# Designing a minibinder for tRNA 2-thiouridine synthesizing protein D

The target is tRNA 2-thiouridine synthesizing protein D from Permianibacter.

Target sequence: MSNFSLYLTTNPFNGQGHLTALKFAQAAIESDHRIAQVFFSGDAVLVGHAANDPASDEPNPQALWQQLASTQQCELLLCSSACQKRGLSAEGERGNVAEKFSVAGLGSLIETALQTDRLIQFPG

Starting binder: ASSFSKSTIKKYIKMFKKKADGMSGSQRAMVKKMLEEAEEELEEEDEEDIEEILTKLLTAMIILQA

The two are predicted to dock like this:
Amino acid sequence: MSNFSLYLTTNPFNGQGHLTALKFAQAAIESDHRIAQVFFSGDAVLVGHAANDPASDEPNPQALWQQLASTQQCELLLCSSACQKRGLSAEGERGNVAEKFSVAGLGSLIETALQTDRLIQFPG
Amino acid sequence: ASSFSKSTIKKYIKMFKKKADGMSGSQRAMVKKMLEEAEEELEEEDEEDIEEILTKLLTAMIILQA
């Protein structure tokens, strides 16, 4: 059994970075491993935008991450500075971060990654 | 969300420099250079540099795992 931290930096709606990470996470869980956190920085924080509404015939990375977090004790963390630059906030009446996602700083990624067995980057 | 204090960042820089001593020459030099740059930026005490410092620590951590 291994415990992983996943680190994503690419746009959830272009390329395969999020889908590849999701396939890895699902395979790891099926092999009796754990995902402690998935940390999103850069354009990857867009996966946590509550207003995301991709077409019904397209993959929905947000929904897939939410499903994983609902069935596992896995944190979905959006980099605070990347959120600030892109107008994402969990605070106030007009918070626009989707369910199951939380805003955190890179310090949280580093601290949790020091306690997990592997930190794996998915650059896209 | 917890923020890293300056002392905590210094602790991690020291720890990662020690781990780098066990690497090959070229990888060791690359990781040590990144950590020295992070340490210099930390001494400037500029709040806007904290994220850049943490990004260098993250990159060093990824290299140290390889």
């Amino acid at each position: 059994m291994s415990n992983f931290s996943l680190y994503l930096t690419t746009n959830p709606f272009n390329g395969q970075g999020h889908l590849t990470a999701l396939k890895f996470a699902q395979a790891a869980i099926e092999s009796d491993h754990r995902i402690a956190q998935v940390f999103f920085s850069g354009d990857a924080v867009l996966v946590g935008h509550a207003a995301n509404d991709p077409a019904s015939d397209e993959p929905n990375p947000q929904a897939l991450w939410q499903q994983l977090a609902s069935t596992q004790q896995c944190e979905l963390l959006l980099c605070s500075s990347a959120c600030q630059k892109r107008g994402l906030s969990a605070e106030g009446e007009r918070g626009n971060v989707a369910e199951k996602f939380s805003v955190a700083g890179l310090g949280s990624l580093i601290e949790t990654a020091l306690q997990t067995d592997r930190l794996i980057q998915f650059p896209g | 969300a917890s923020s890293f204090s300056k002392s905590t960042i210094k602790k991690y820089i020291k720890m990662f420099k020690k781990k780098a001593d066990g690497m090959s020459g070229s990888q060791r030099a690359m990781v040590k250079k990144m950590l020295e740059e992070a340490e210099e930026e930390l001494e400037e005490e500029d709040e806007e540099d904290i994220e850049e410092i943490l990004t260098k620590l993250l990159t060093a951590m990824i290299i140290l795992q390889a």

None of these binders has been made or tested, and every structure and binding effect is a computed prediction.

1. What does p.Glu36Asp/p.Met61Leu do to the starting binder? Predicted binding is essentially unchanged. Binder position 36, in helix 2, has no lasting target contact with either side chain. In helix 3, Met61 lies against the target's Ile110 and Leu114, whereas Leu61 meets Leu114 and Leu119, and the binder's Gln65 stops packing against Leu119. Contacts seem to be traded evenly, and the starting binder remains the working design.

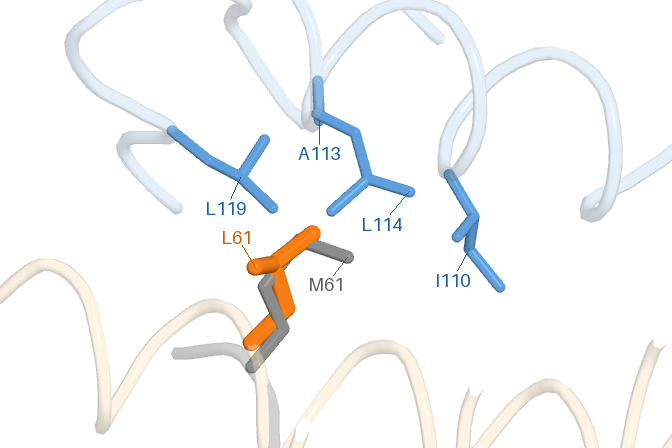
The p.Met61Leu site with Ile110, Ala113, Leu114 and Leu119, showing the old side chain in gray, the new one in orange and target residues in blue. Only one of the repeated predictions is pictured each time, with dashes for its possible hydrogen bonds; a bond that most other predictions lack is treated as absent in the text.

2. How does p.Ser3Pro/p.Lys11Arg fare in helix 1? It is predicted to be tolerated, with no clear gain, and is not kept. Neither position holds a steady contact with the target before or after, which probably explains the indifference.

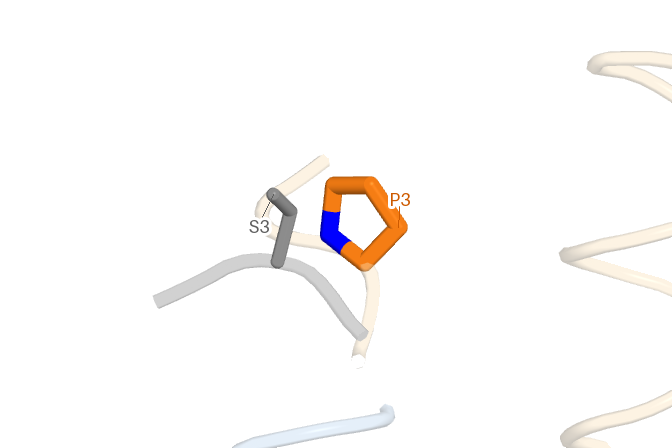
The p.Ser3Pro site, with no target residue near enough to show.

3. What happens with p.Leu54Ala/p.Met61Phe? Predicted affinity decreases, and the mutant cannot be placed reliably on the target. In the working design, Leu54 covers the target's Leu106 and Ile110, while Met61 covers Ile110 and Leu114. Alanine may be too short for the first patch, or a rigid ring may fit the second poorly.

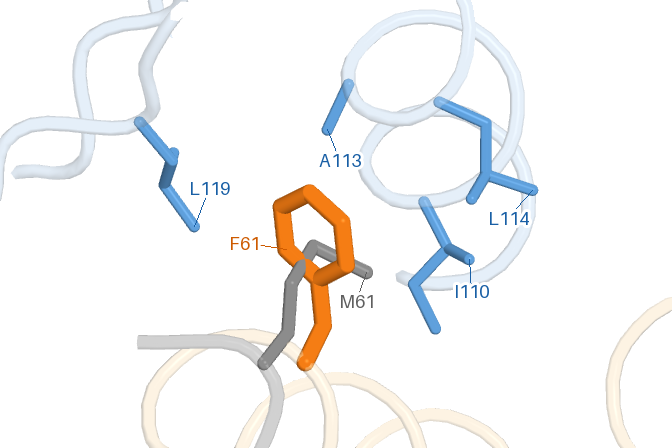
The p.Met61Phe site with target residues Ile110, Ala113, Leu114 and Leu119.

4. How does p.Phe16Met/p.Met61Leu compare? Predicted binding is improved, and this becomes the working design. In helix 1, Phe16 rests on the target's Leu114, which Met16 only grazes. Leu61 now sits among the target's Ile110, Ala113 and Leu119. The binder's Ile62 trades Gln121 for Tyr7, and its Gln65 side chain shifts its hydrogen bonding from the backbone of Leu119 to that of Ala113 and Thr116. Since Leu61 brought no gain in mutant 1, the benefit may come from Met16 or from the pairing.

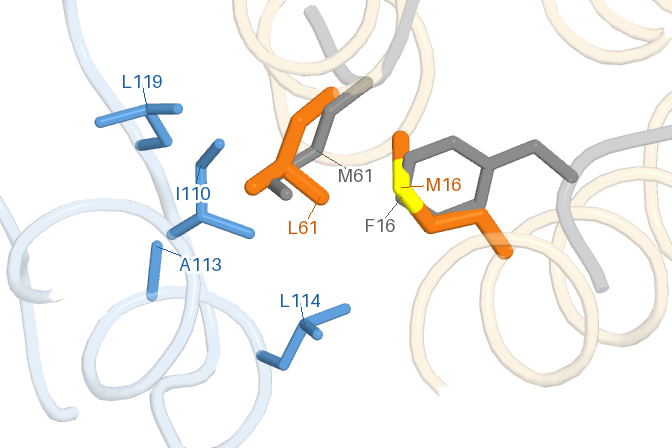
The p.Phe16Met/p.Met61Leu sites with target residues Ile110, Ala113, Leu114 and Leu119.

5. What is the effect of p.Leu54Ile/p.Gln65Ile? It is expected to hurt, and no dependable bound structure emerges. Leu54 normally lies on the target's Leu106 and Ile110, while Gln65 packs against Arg118 and Leu119 and hydrogen-bonds to the target backbone. Isoleucine branches close to its own backbone, which may suit one or both of these helical sites poorly.

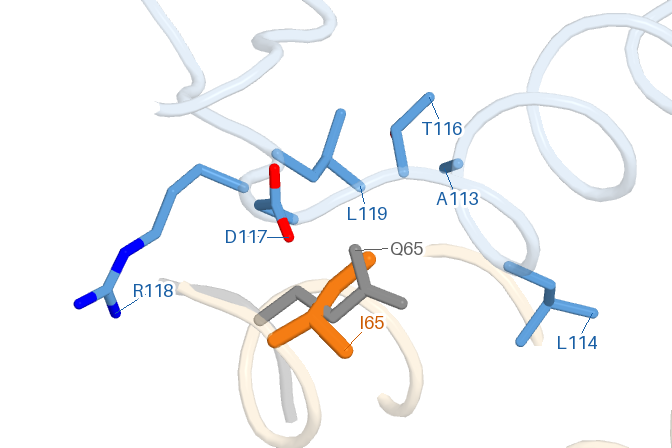
The p.Gln65Ile site with target residues Ala113, Leu114 and Thr116 through Leu119.

6. What follows from p.Glu51Pro/p.Ala66Glu? Predicted binding is reduced. Glu51 hydrogen-bonds to the target's Ser81, and the backbone of the terminal Ala66 to its Arg118; neither replacement keeps a steady contact. The binder's Leu58 gains Leu106 and Ile110, but its Leu61 loses Ile110 and Ala113, and its Ile62 loses Leu119. Proline may disturb helix 3, although Glu66 could also contribute.

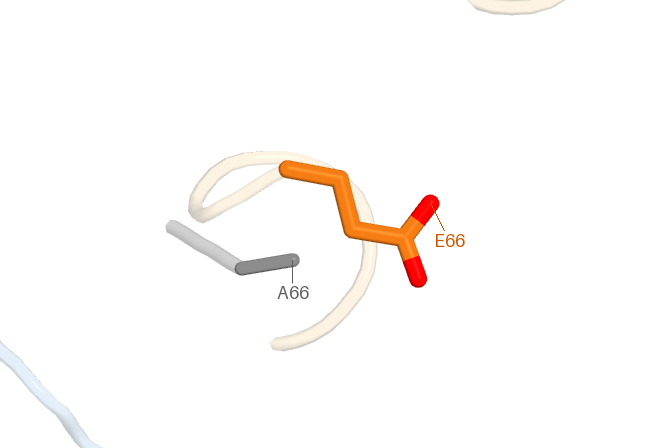
The p.Ala66Glu site, with the old binder laid onto the new pose and no target residue near enough to show.

7. How does the binder respond to p.Lys19Arg/p.Thr55Asp? Predicted affinity falls. In helix 1, Arg19 keeps the packing of Lys19 on the target's Leu114 and adds a hydrogen bond to that residue's backbone. Asp55, like Thr55, only brushes the target's Leu106. Meanwhile the binder's Leu61 loses Ile110 and Ala113, and its Ile62 loses Leu119. The new hydrogen bond apparently cannot make up for the lost hydrophobic packing.

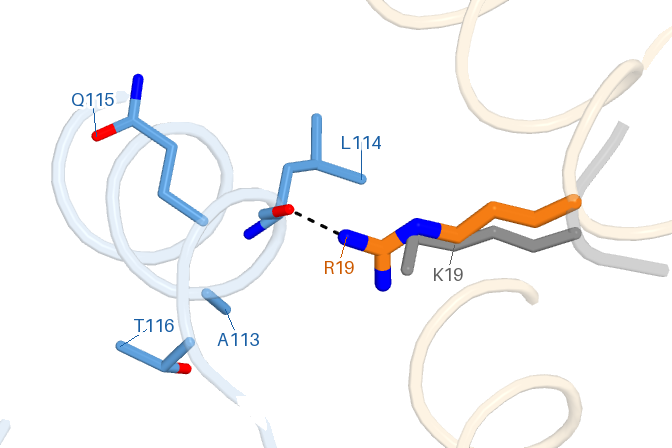
The p.Lys19Arg site with target residues Ala113, Leu114, Gln115 and Thr116.

8. What does p.Leu54Gln/p.Leu58Ile change? Predicted binding stays about level, so the working design stands. Gln54 still lies on the target's Leu106 and Ile110, suggesting that a polar side chain of similar reach can serve here. Ile58 keeps the contacts of Leu58 with the target's Tyr7 and Leu109, and adds Leu106 and Ile110. Possibly offsetting this, the backbones of binder residues 65 and 66 lose their hydrogen bonds to Leu119 and Arg118.

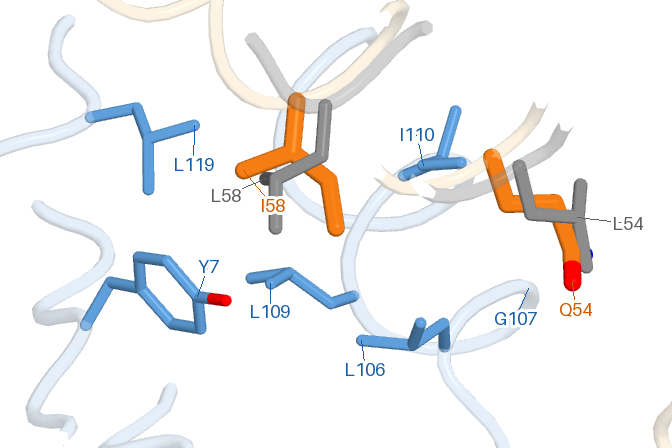
The p.Leu54Gln/p.Leu58Ile sites with target residues Tyr7, Leu106, Gly107, Leu109, Ile110 and Leu119.

9. What comes of p.Leu58His/p.Ile62Phe? The pair is predicted to be severely damaging, and its position on the target is uncertain. The original residues occupy neighboring turns of helix 3, with Leu58 on the target's Tyr7 and Leu109, and Ile62 on Tyr7 and Leu119. Rings may crowd this surface, and histidine also brings polar atoms to a largely hydrophobic site.

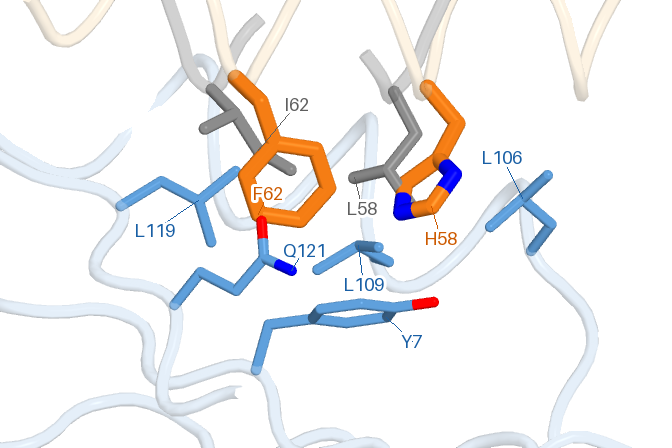
The p.Leu58His/p.Ile62Phe sites with target residues Tyr7, Leu106, Leu109, Leu119 and Gln121.

10. Where does p.Leu58Val/p.Gln65Leu lead? Predicted affinity increases, and both mutations enter the working design. Val58 keeps the target's Tyr7 and Leu109 and adds Ile110. Leu65 gives up glutamine's side-chain hydrogen bonds but packs against the target's Ala113, Arg118 and Leu119, retaining the backbone-to-backbone bond with Leu119. The binder's Leu57, Leu61 and Ile62 gain Ile110, Leu114 and Gln121, respectively. Together, the mutations appear to seat helix 3 more snugly.

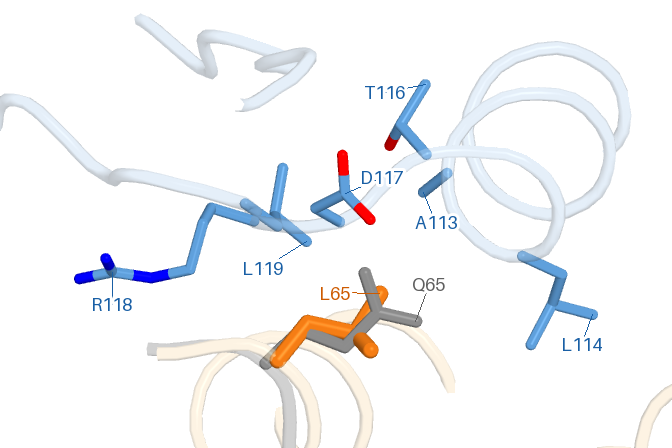
The p.Gln65Leu site with target residues Ala113, Leu114 and Thr116 through Leu119.

11. What about p.Leu61Gln/p.Ala66Phe? Predicted binding is sharply reduced, with no trustworthy model of the complex. Leu61 is surrounded by the target's Ile110, Ala113, Leu114 and Leu119, where burying a polar amide would probably be costly. Phe66 replaces a residue that hydrogen-bonds to the target's Arg118 through its backbone, and its share of the loss is unknown.

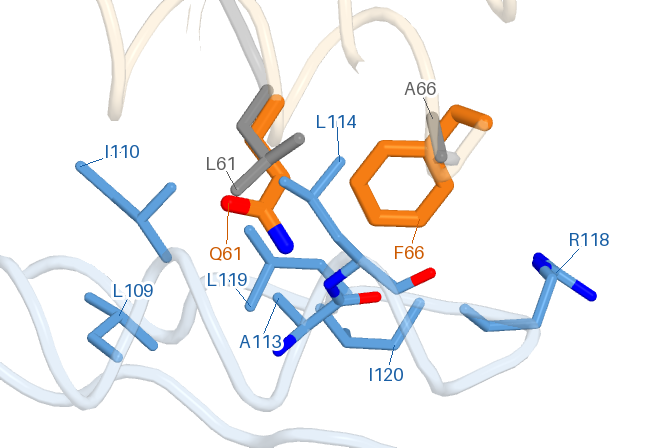
The p.Leu61Gln/p.Ala66Phe mutant laid onto the earlier design's pose, with target residues Leu109, Ile110, Ala113, Leu114, Arg118, Leu119 and Ile120.

12. How does p.Glu51Lys/p.Leu61Ile perform? It is expected to hurt binding. Lys51 loses glutamate's hydrogen bond to the target's Ser81. Ile61 keeps the target's Ile110, Ala113 and Leu114 but misses Leu119, and the binder's Ile62 loses Gln121. Either the charge reversal or the altered branching could be responsible.

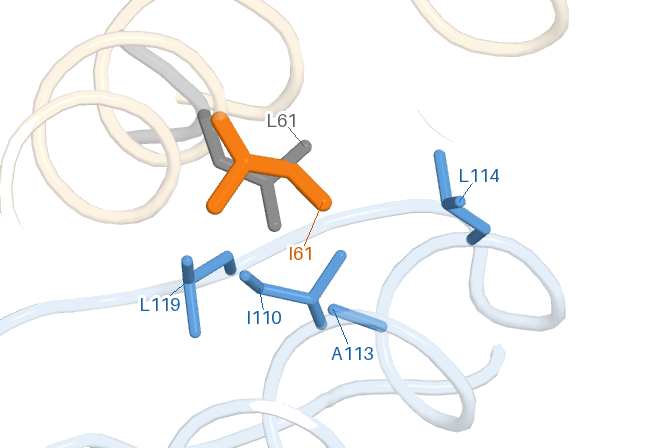
The p.Leu61Ile site with target residues Ile110, Ala113, Leu114 and Leu119.

13. What results from p.Lys19Met/p.Leu61Ile? Predicted affinity decreases. Met19 hardly reaches the target's Leu114, against which Lys19 packs. Ile61 this time holds the target's Leu119 but misses Ala113, and the binder's Tyr12 loses Ile110 as its Phe4 gains it. Both Ile61 mutants cover less of the patch, hinting that leucine's shape fits better, though each carries a second mutation.

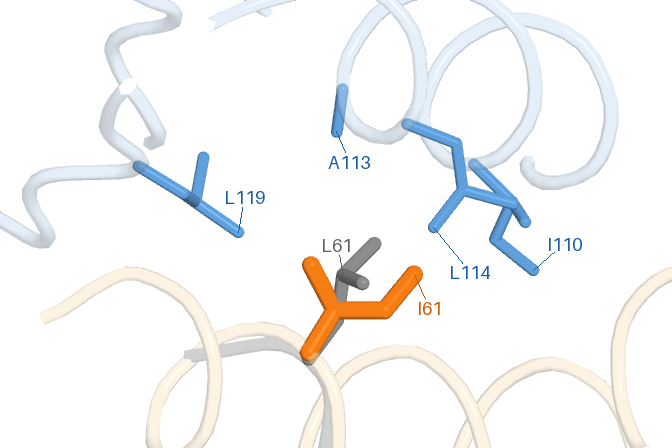
The p.Leu61Ile site in this mutant, with target residues Ile110, Ala113, Leu114 and Leu119.

14. What does p.Phe4Ser/p.Leu61Tyr do? It is predicted to be damaging. Ser4 gives up the contact of Phe4 with the target's Gly107. Tyr61 touches the target's Ala113, Leu114 and Leu119, but no longer Ile110. The binder's Lys19 loses Leu114, and its Leu65 loses Ala113 and the backbone bond to Leu119, while gaining one to Arg118. The bulky ring may be displacing its neighbors.

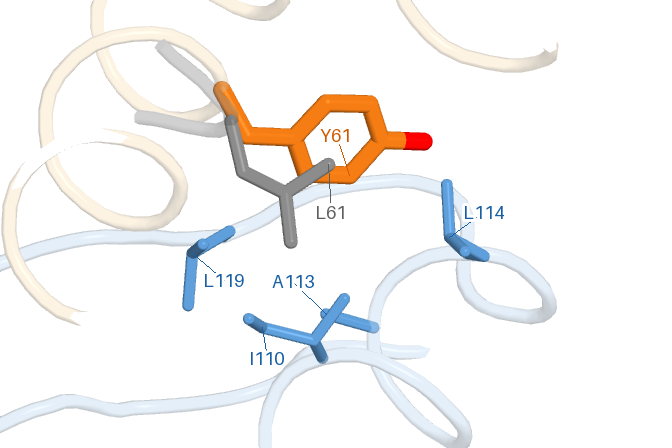
The p.Leu61Tyr site with target residues Ile110, Ala113, Leu114 and Leu119.

15. How does p.Met16Tyr/p.Val58Leu turn out? Predicted binding is greatly reduced. Tyr16 packs on the target's Leu114, as Met16 does in the working design, and adds hydrogen bonds to the backbone of Ile110 and Leu114. Leu58 exchanges the target's Ile110 for Leu106. The binder's Lys19 and Leu61 both lose Leu114, so tyrosine may be crowding them out, but the contacts do not fully explain so large a drop.

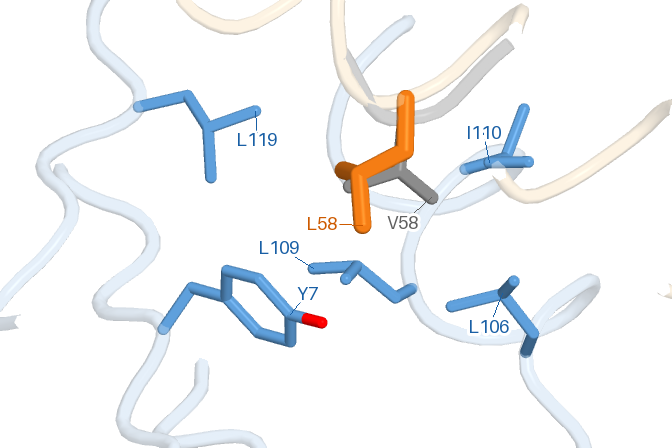
The p.Val58Leu site with target residues Tyr7, Leu106, Leu109, Ile110 and Leu119.

16. What is the outcome of p.Phe4Asp/p.Ile62Leu? The pair is predicted to be advantageous and joins the working design. Asp4 drops the contact with the target's Gly107, and the binder's Tyr12 now hydrogen-bonds to that glycine's backbone. Leu62 meets the target's Tyr7, Leu119 and Gln121, just as Ile62 does. Removing the ring may give Tyr12 room, although Ser4 produced no such bond in mutant 14. Leucine's greater preference for helices may also contribute.

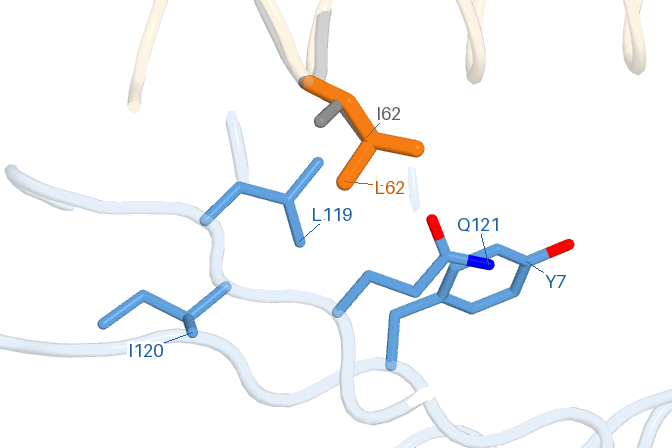
The p.Ile62Leu site with target residues Tyr7, Leu119, Ile120 and Gln121.

17. How does p.Leu54Gln/p.Thr55Glu behave? Predicted binding is about the same, and the mutant is not adopted. Gln54 again preserves packing on the target's Leu106 and Ile110, and the longer Glu55 rests on Leu106, which Thr55 only skims. The binder's Tyr12 loses its hydrogen bonds to Gly107 and Glu111, perhaps cancelling that gain.

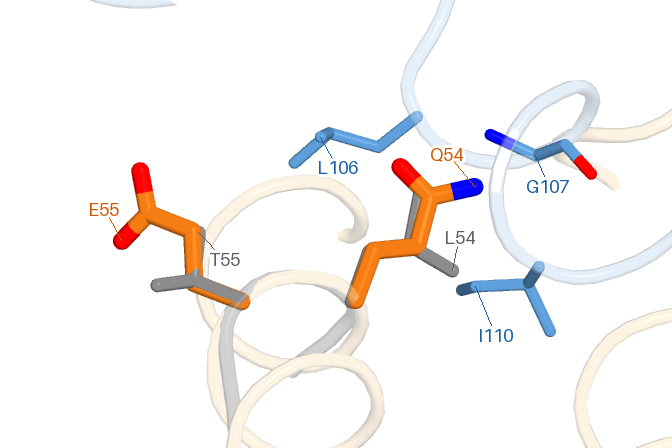
The p.Leu54Gln/p.Thr55Glu sites with target residues Leu106, Gly107 and Ile110.

18. What is the effect of p.Glu51Gln/p.Ala66Lys? It is predicted to be tolerated, leaving the working design as it is. Gln51 loses the hydrogen bond to the target's Ser81 and only lightly touches Ser81 and Leu106, suggesting that this bond is dispensable. Lys66 keeps the bond to the target's Arg118, which is made through the binder's backbone.

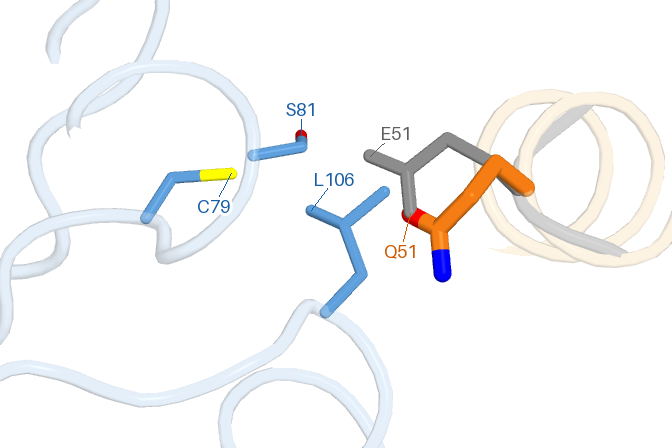
The p.Glu51Gln site with target residues Cys79, Ser81 and Leu106.

The best design overall is mutant 16, which carries p.Phe4Asp/p.Phe16Met/p.Leu58Val/p.Met61Leu/p.Ile62Leu/p.Gln65Leu. Its interface is modelled with confidence, and its predicted binding is greatly improved over the start.

Final binder: ASSDSKSTIKKYIKMMKKKADGMSGSQRAMVKKMLEEAEEELEEEDEEDIEEILTKLVTALLILLA

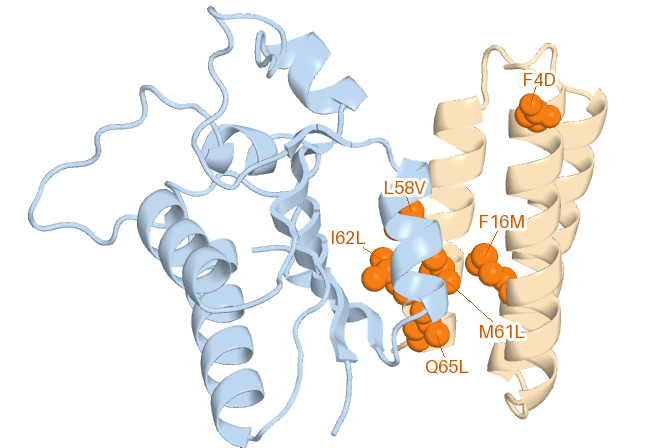
The final complex, with the target in pale blue, the binder in pale orange and side chains that differ from the start as orange spheres.

What does this target want from a binder? The predictions favor a stripe of aliphatic side chains along helix 3, laid against the target's Tyr7, its helix from Leu106 to Leu114, and the strand carrying Leu119. Leucine is preferred at binder position 61, amid the target's Ile110, Ala113, Leu114 and Leu119. It is accompanied by Leu57 on Ile110, Val58 on Tyr7 and Leu109, Leu62 on Tyr7, Leu119 and Gln121, and Leu65 on Ala113, Arg118 and Leu119. Position 54 accepts leucine or glutamine over Leu106 and Ile110.

At the edges, the predictions favor keeping the binder's Tyr12, Met15 and Lys19 against the target's Leu114, with methionine at 16. Backbone hydrogen bonds hold binder residues 65 and 66 to the target's Leu119 and Arg118. Position 4 needs no ring, and position 51 accepts glutamate or glutamine.

Bearing in mind that every mutation was tried in a pair, the predictions argue against rings at 58, 61 or 62, glutamine at 61, isoleucine at 54, 61 or 65, alanine at 54, proline or lysine at 51, and extra hydrogen bonds that come at the expense of hydrophobic packing.